# Changing a minibinder against RecX

The target is regulatory protein RecX from Bacterioplanoides.

Target sequence: MQQKKPDFLDENELRRAAVDLLSRRDYSRLELFRKLKSRCEKIEILEQLLDDLQQRQWQSDLRFAESFLNSRFARGLGPLRIRQELKEKGINAQTITLTFESFEGDWYDSALQTLKKKYHSLKENDPNRKQKLYRFMAYRGFSQDYITYALDELNNTQ

Starting binder sequence: DEEFEETKEAYLDELEEMWDDGAPPEERQKLYQKARRFRRQYARANGMSLKAFLNASDDDDDDDDD

Computed backbone of the complex, before any changes:
């Protein structure tokens, strides 16, 4: 049985590790904290590093949220679920609002395309098809407005 | 492999110099984009999933998106 030696990083090593992560993609502040917390003997050093990265805009919760929103939108997730996932990543309400306000994707079209994909995977004579479509869309994070629109559009193009 | 690690370390060295020098955000962002592009190109050239390669040691979240 090998004993693990301490993995504690000093301030410079912590900064290099954070910069390495950020060179791969944007991270939220909370994500960086979670990734580096166990490698830091004094949490105050990590908190100061994260403050410094943020002040110099090397790390940005806004950039992270924008990238995250784009990624999840492309996967057919709806606004409610994406907002919840952003909260879990430590993004505050103001940043979430700004991210969604600047986003230019078409949520109604996304809902329609996501619904169509599910519709074609269900049996044609399933008596519960509409209920299954609704539950699926709600799970994906689309609010009632989007689900109703997508169902109406699907019916109009049948 | 050693070539990937040498290139990665070179990018990190340059980024740390920018930190020490207080480089403008525009220069930092350009170098970020170069480093991220290098990682994507390396993953593609080696037949690796980009997500798996970027997340091999730092992200364990398996998003279920059926």
């Amino acid at each position: 049985m090998q004993q693990k030696k301490p993995d504690f990083l000093d301030e410079n090593e912590l900064r290099r590790a954070a910069v390495d992560l950020l060179s791969r993609r944007d991270y939220s502040r909370l994500e960086l904290f979670r990734k580096l917390k166990s490698r830091c003997e004094k949490i105050e050093i990590l908190e100061q590093l994260l403050d410094d990265l943020q002040q110099r805009q090397w790390q940005s919760d806004l950039r992270f949220a924008e990238s995250f929103l784009n990624s999840r939108f492309a996967r057919g997730l709806g606004p409610l679920r994406i907002r919840q996932e952003l909260k879990e990543k430590g993004i505050n309400a103001q940043t979430i609002t700004l991210t969604f306000e600047s986003f230019e994707g078409d949520w109604y079209d996304s809902a329609l395309q996501t619904l169509k994909k599910k519709y074609h995977s269900l049996k044609e004579n399933d008596p519960n098809r509409k209920q299954k479509l609704y539950r699926f869309m709600a799970y994906r994070g689309f609010s009632q407005d989007y689900i109703t629109y997508a169902l109406d559009e699907l019916n109009n193009t049948q | 492999d050693e070539e990937f690690e040498e290139t990665k370390e070179a990018y990190l060295d340059e980024l740390e110099e920018m930190w020490d020098d207080g480089a403008p955000p525009e220069e930092r962002q350009k170098l970020y984009q170069k480093a991220r592009r290098f990682r994507r190109q390396y993953a593609r050239a080696n037949g690796m999933s980009l997500k798996a390669f970027l997340n091999a040691s730092d992200d364990d979240d398996d998003d279920d998106d059926d």

Every complex described here is a computer model, and every binding outcome is a prediction drawn from such models rather than a measurement.

## D59S+D61Y

Would you expect D59S+D61Y to loosen the hold of the starting binder, our first reference?

No, the predicted hold is about the same. In the binder's acidic tail, S59 gives up the salt bridge from D59 to target R25, while Y61 settles against target R25 and K89, where D61 had no lasting partner. Loss and gain may cancel, and the reference stays.

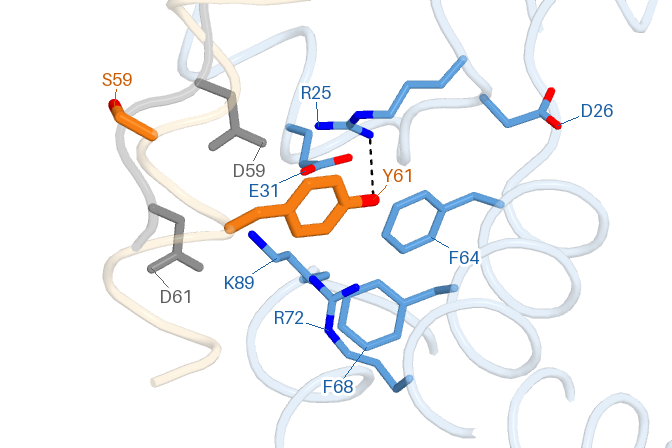
D59S+D61Y, with old side chains in gray, new ones in orange, and target residues, including R25 and K89, in blue. Throughout, dashed lines are the polar contacts of just the one model drawn; the discussion ignores those that don't recur across predictions.

## E16R+L54A

Should we expect E16R+L54A to leave binding intact, or alter it?

Predicted binding becomes far worse. Binder E16, in helix 1, forms a salt bridge with target R16, whereas L54, in helix 3, has no regular partner. The candidate cannot be placed reliably on the target. Setting arginine against arginine is a plausible cause, though the loss of leucine may also matter.

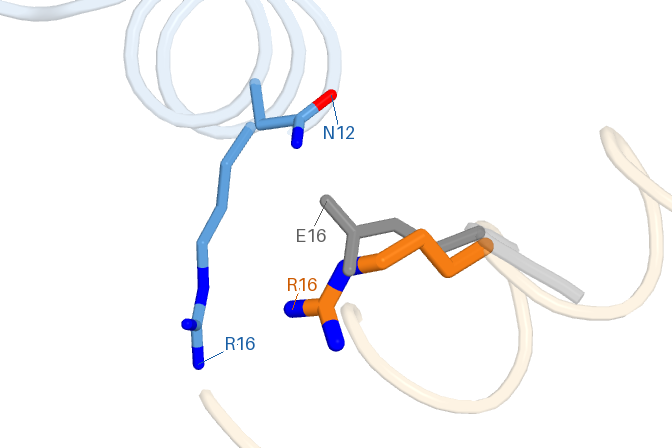
The binder's E16R change beside target N12 and R16.

## R39Q+K51R

What would you expect if R39Q+K51R were applied to the binder?

Expect stronger binding, probably. In helix 2, binder R39 pairs with target D20 but also lies against the positively charged target R24. Neutral Q39 instead hydrogen-bonds to the backbone of target S23. Binder K8 takes over the bridge to D20, itself near R24, and binder D58 gains one to target R25, although binder Y32 loses its hydrogen bond to the backbone of target W58.

Relief of repulsion at position 39 may help, but its effect cannot be separated from that of R51, in helix 3, which approaches the like charge of target R75. This candidate becomes the reference.

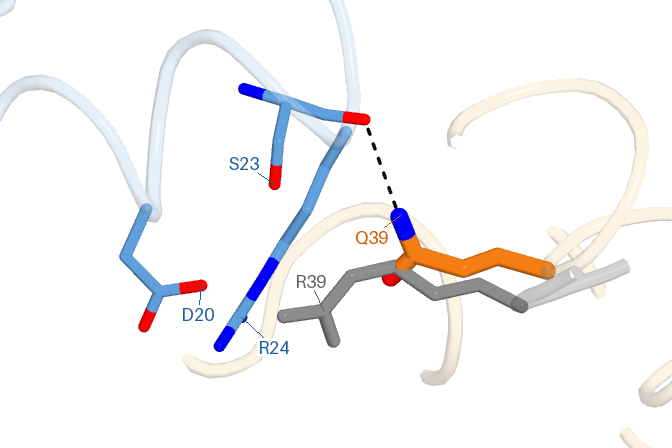
R39Q with target D20, S23 and R24.

## P25V+D62E

Should P25V+D62E be considered a downgrade from the reference?

Yes, a large predicted downgrade. Binder P25, in helix 2, only grazes target Q57, and tail residue D62 forms a salt bridge with target R75. No dependable arrangement emerges for the candidate. Glutamate preserves the charge, so a structural role for proline is the more natural suspicion, but the contacts do not settle it.

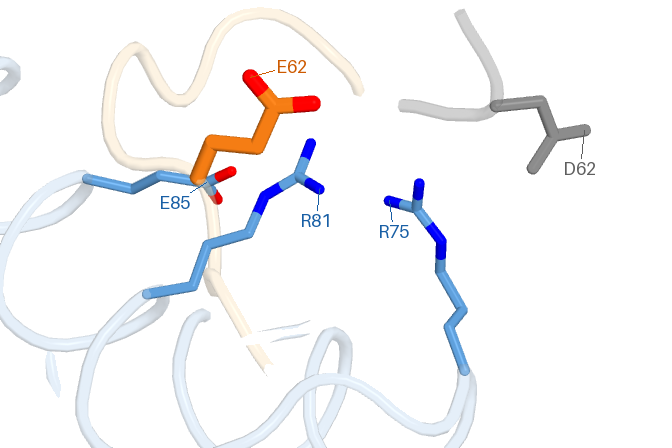
D62E, with the candidate overlaid on the reference pose, near target R75, R81 and E85.

## D20E+D59S

Would you expect D20E+D59S to weaken the binder's grip?

No, the modeled grip is essentially unchanged. Binder D20, in helix 1, just brushes target R15, and E20 finds no lasting partner. Position 59 is unengaged before and after. The bridge from binder D62 to target R75 disappears at little apparent cost, and neither change is kept.

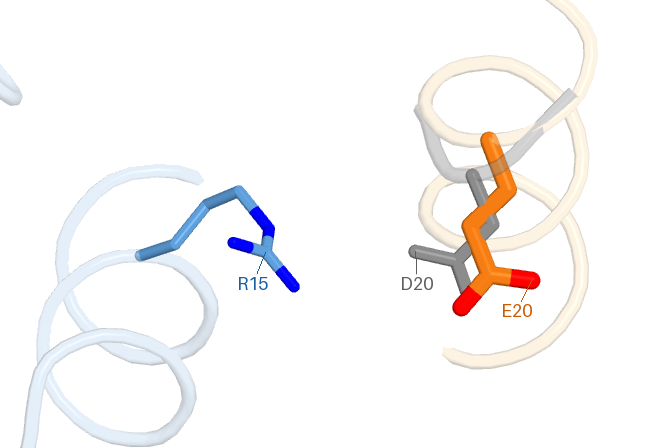
The binder's D20E change near target R15.

## D59S+D61Y on the updated reference

With R39Q+K51R in place, should we expect D59S+D61Y to preserve binding or shift it?

It should preserve it, according to the models. This time neither position engages the target, before or after. Binder D58 and D62 lose their bridges to target R25 and R75, suggesting that these pairings contribute little. The reference stands.

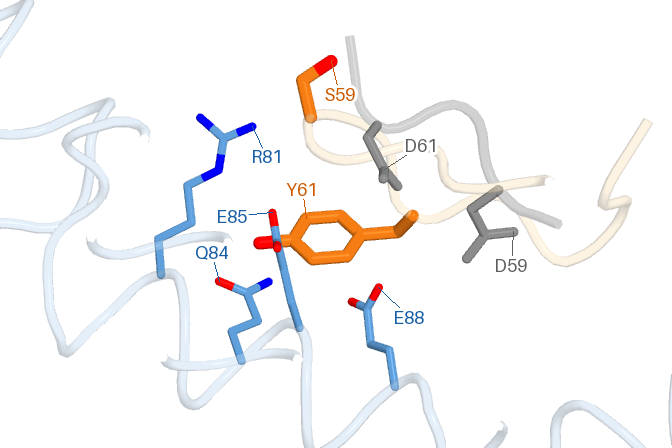
D59S+D61Y, with the old binder overlaid on the new pose, near target R81, Q84, E85 and E88.

## R28A+D59S

What would you expect from testing R28A+D59S against the target?

Expect tighter binding in the model. Binder R28, in helix 2, rests on target W58 and hydrogen-bonds to the backbone of target Q57, but brings its charge close to target R63. A28 keeps the W58 contact without that charge. Binder Q29 now lies against R63, binder Y32 regains its bond to the W58 backbone, and binder R36 packs against target D26. Binder E16 loses its packing on target R16, and binder D62 its bridge to target R75.

Position 59 has no partner in either form, so reduced repulsion is the likelier explanation, although R28A is not tested alone. Both changes enter the reference.

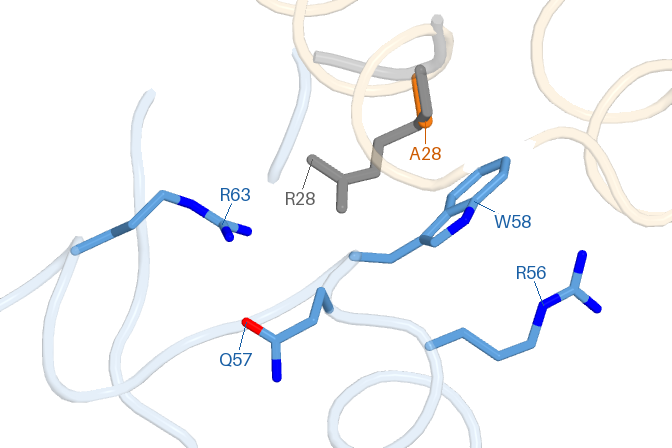
R28A with target R56, Q57, W58 and R63.

## R36S+D65K

Does R36S+D65K count as a step down from the reference?

Yes, the prediction is a steep drop. From helix 2, binder R36 reaches along target R24, R25 and D26, pairing with D26 and hydrogen-bonding to the backbone of target L22. The short S36 keeps none of this, while tail position 65 is unengaged either way.

The binder shifts: its Y11 and L15 find target S23, but its K8, L12 and L15 lose contacts with target D20, V19 and W58, respectively. R36 plausibly acts as an anchor, though D65K could contribute to the decline.

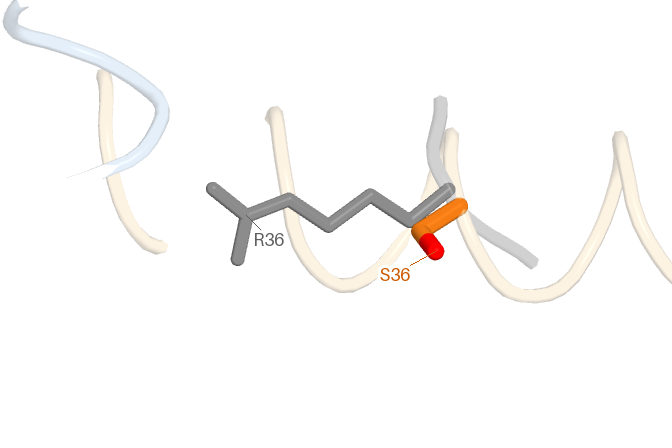
R36S, with the old binder overlaid on the new pose and no target residue near enough to draw.

## L12W+D13E

Would you expect L12W+D13E to loosen the binder's hold?

Yes, the predicted hold loosens greatly. In helix 1, binder L12 sits against target V19 and D20, and binder D13 pairs with target R16. The candidate has no trustworthy placement. Tryptophan may be too bulky, or the longer glutamate may disturb the salt bridge.

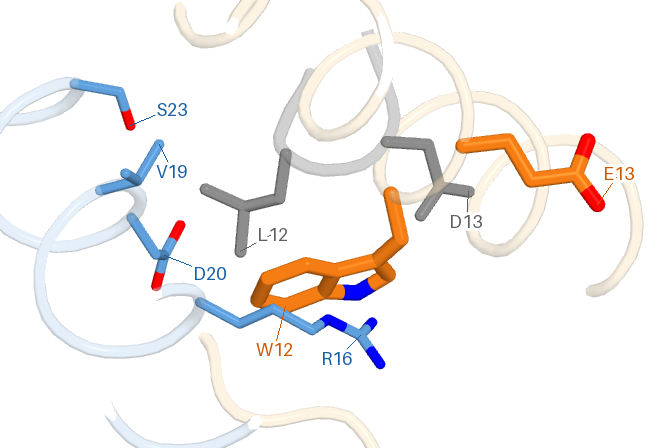
L12W+D13E with target R16, V19, D20 and S23.

## L12W+D63Y

Should we expect L12W+D63Y to leave binding as it is, or alter it?

Computed binding is much worse. Binder D63 only skims target R75 and L77, so it has little to lose, whereas L12 fits against target V19 and D20. Again the model cannot position the binder with confidence. The shared L12W is now the main suspect, probably through crowding.

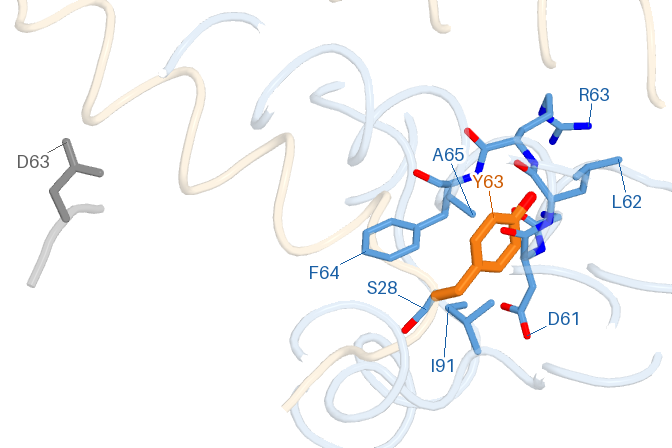
D63Y, with the candidate overlaid on the reference pose, near target residues including S60, L62, R63 and F64.

## S57Y+D63Q

What would you expect if the binder carried S57Y+D63Q?

Expect roughly unchanged binding. In helix 3, binder S57 lightly touches target R24 and K35, and the larger Y57 leans on R24. Q63 loses the faint contacts of D63. Elsewhere, binder Y32 loses its bond to target W58, binder R36 its packing on target D26, and binder D58 its bridge to target K35. These losses may offset the gain, and the reference stays.

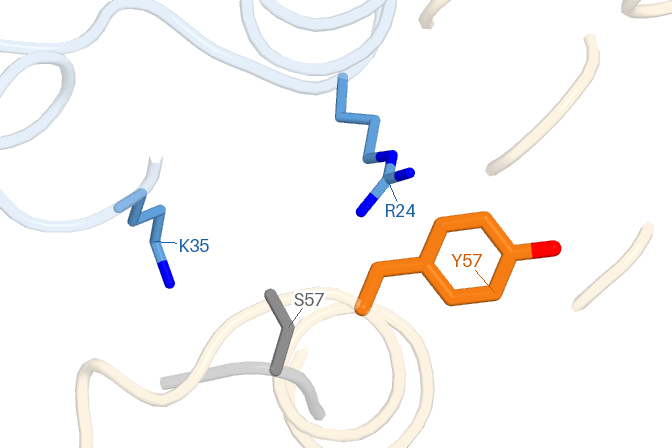
S57Y with target R24 and K35.

## L12F+L15Y

Should L12F+L15Y be judged a downgrade?

Yes, it is predicted to be a severe one. These helix 1 leucines both meet target V19, with L12 also touching target D20 and L15 touching target W58. With aromatic rings in their place, no convincing complex forms in the model. This fits a limit on size at position 12, although position 15 may share the blame.

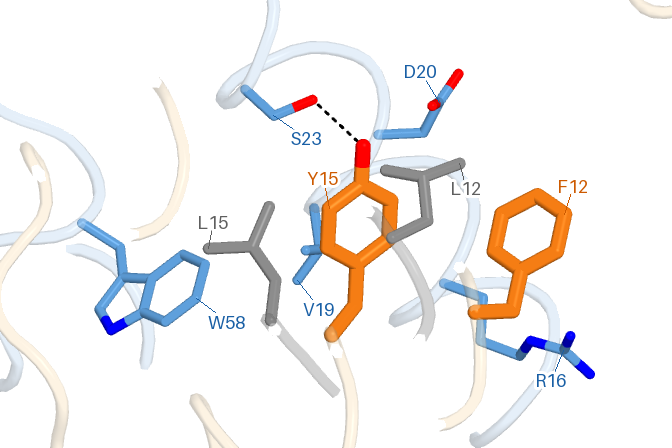
L12F+L15Y with target residues including V19, D20 and W58.

## S57T+D61N

Would you expect S57T+D61N to slacken the binder's grip?

No, the computed grip stays about level. Binder S57 has glancing contacts with target R24 and K35, as D61 does with target R75, and neither replacement keeps them. Binder Y32 also loses its hydrogen bond to target W58, which suggests that this bond is dispensable. Neither change is carried forward.

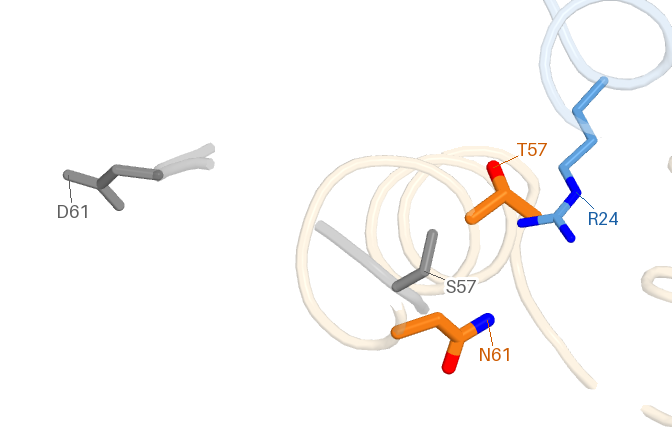
S57T+D61N, with the old binder overlaid on the new pose, near target R24.

## L50Y+D61Y

Should we expect L50Y+D61Y to leave binding intact, or move it?

Predicted binding moves for the better. In helix 3, binder L50 has no regular partner, but Y50 hydrogen-bonds to the backbone of target R24, something a leucine side chain cannot do. Binder L54 also settles against target R25. Y61 gives up a marginal contact with target R75, binder R36 loses packing on target D26, and binder D58 loses its bridge to target K35.

Better seating of helix 3 is a reasonable inference, though no candidate isolates L50Y. The pair joins the reference.

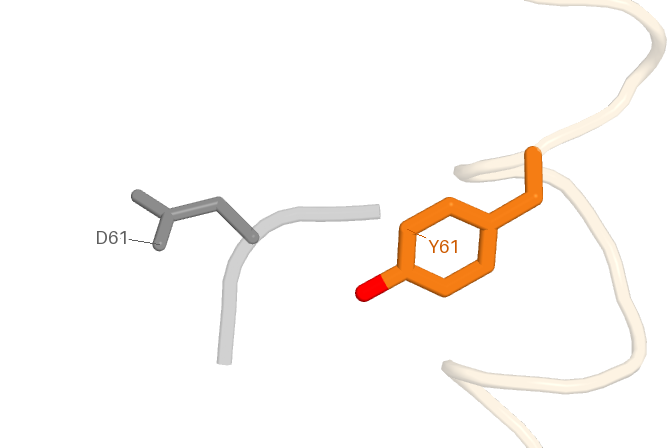
D61Y, with the old binder overlaid on the new pose and no target residue within drawing range.

## D13N+Y32M

What would you expect if D13N+Y32M were introduced?

Expect much the same binding. Binder N13 replaces the salt bridge to target R16 with a hydrogen bond. In helix 2, M32 covers target L22, S23 and W58 as Y32 does, without the bond to the W58 backbone. Binder P25 gains packing on target R56, while binder Q29 loses it on target R63. Both replacements seem to preserve enough of the original role, and the reference is retained.

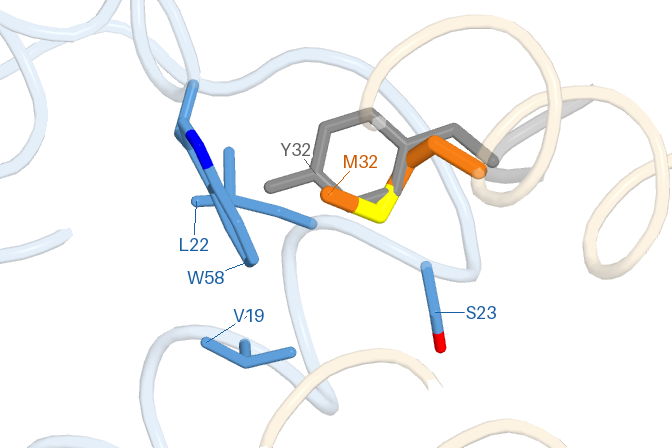
Y32M with target V19, L22, S23 and W58.

## T7R+P25V

Is T7R+P25V a downgrade from the reference?

Yes, predicted binding is weaker. Binder position 7, in helix 1, makes no sustained contact in either form. Binder P25 rests on target Q57, whereas V25 meets target L22 and W58 with the binder in a different pose. Both candidates containing P25V fare worse, hinting that proline helps set the geometry of helix 2, though neither tests it alone.

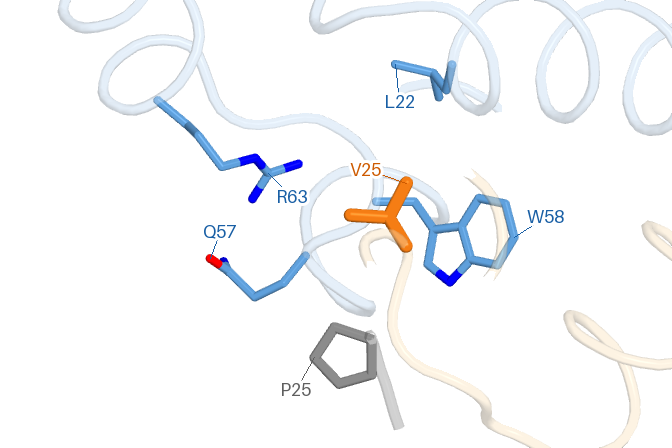
P25V, with the old binder overlaid on the new pose, near target L22, Q57, W58 and R63.

## E6R+D62E

Would you expect E6R+D62E to loosen the hold on RecX?

No, the predicted hold hardly differs. Binder position 6, in helix 1, stays unengaged despite the charge reversal. In the tail, D62 has no lasting partner and E62 merely grazes target K35. Both appear peripheral, and the reference stays.

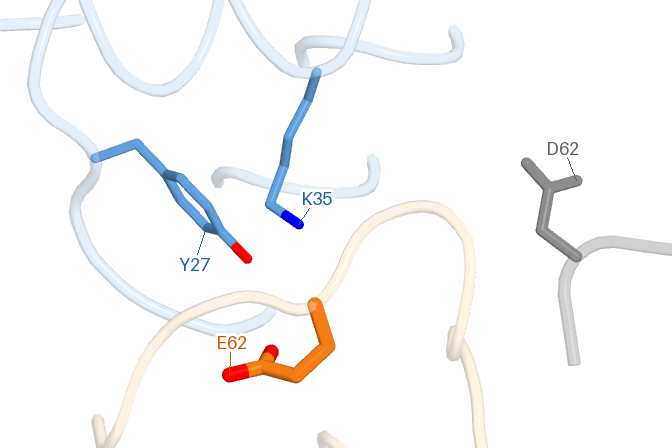
D62E, with the old binder overlaid on the new pose, near target Y27 and K35.

## R28A+R39Q+L50Y+K51R+D59S+D61Y

The best design overall carries these changes. It is predicted to bind far better than the starting binder, and its interface is modeled with confidence.

Final binder sequence: DEEFEETKEAYLDELEEMWDDGAPPEEAQKLYQKARRFQRQYARANGMSYRAFLNASDSDYDDDDD

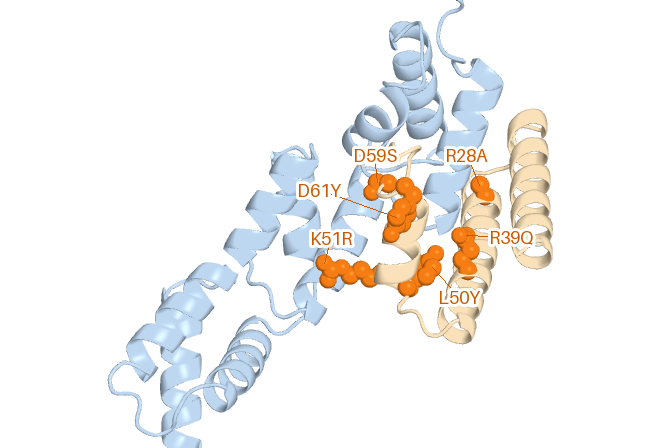
The whole final complex, with the target in pale blue, the binder in pale orange, and side chains that differ from the start as orange spheres.

The predictions favor a binder that covers target V19, L22 and W58 with nonpolar side chains: leucines at 12 and 15, M18, W19, a small alanine at 28, and tyrosine or methionine at 32. M18 and W19 are never varied, so their importance is inferred from contacts alone.

Around that patch, they favor matched polar groups. Binder E9, D13 and E16 surround target R16, with asparagine tolerated at 13, while binder K8 pairs with target D20 and the long R36 reaches target D26. Near the target's arginines, neutral hydrogen-bonding side chains appear to suit: binder Q29 at target R63, and Q39 and Y50 at the backbone of target S23 and R24. Binder L54 and D58 add packing and a salt bridge at target R24, while the tail beyond them seems largely tolerant.

Because the changes come in pairs, the cautions are inferences. The predictions argue against aromatic bulk at binder position 12 and perhaps 15, arginine at 16, 28 or 39 where it faces a target arginine, shortening R36, and replacing P25 with valine.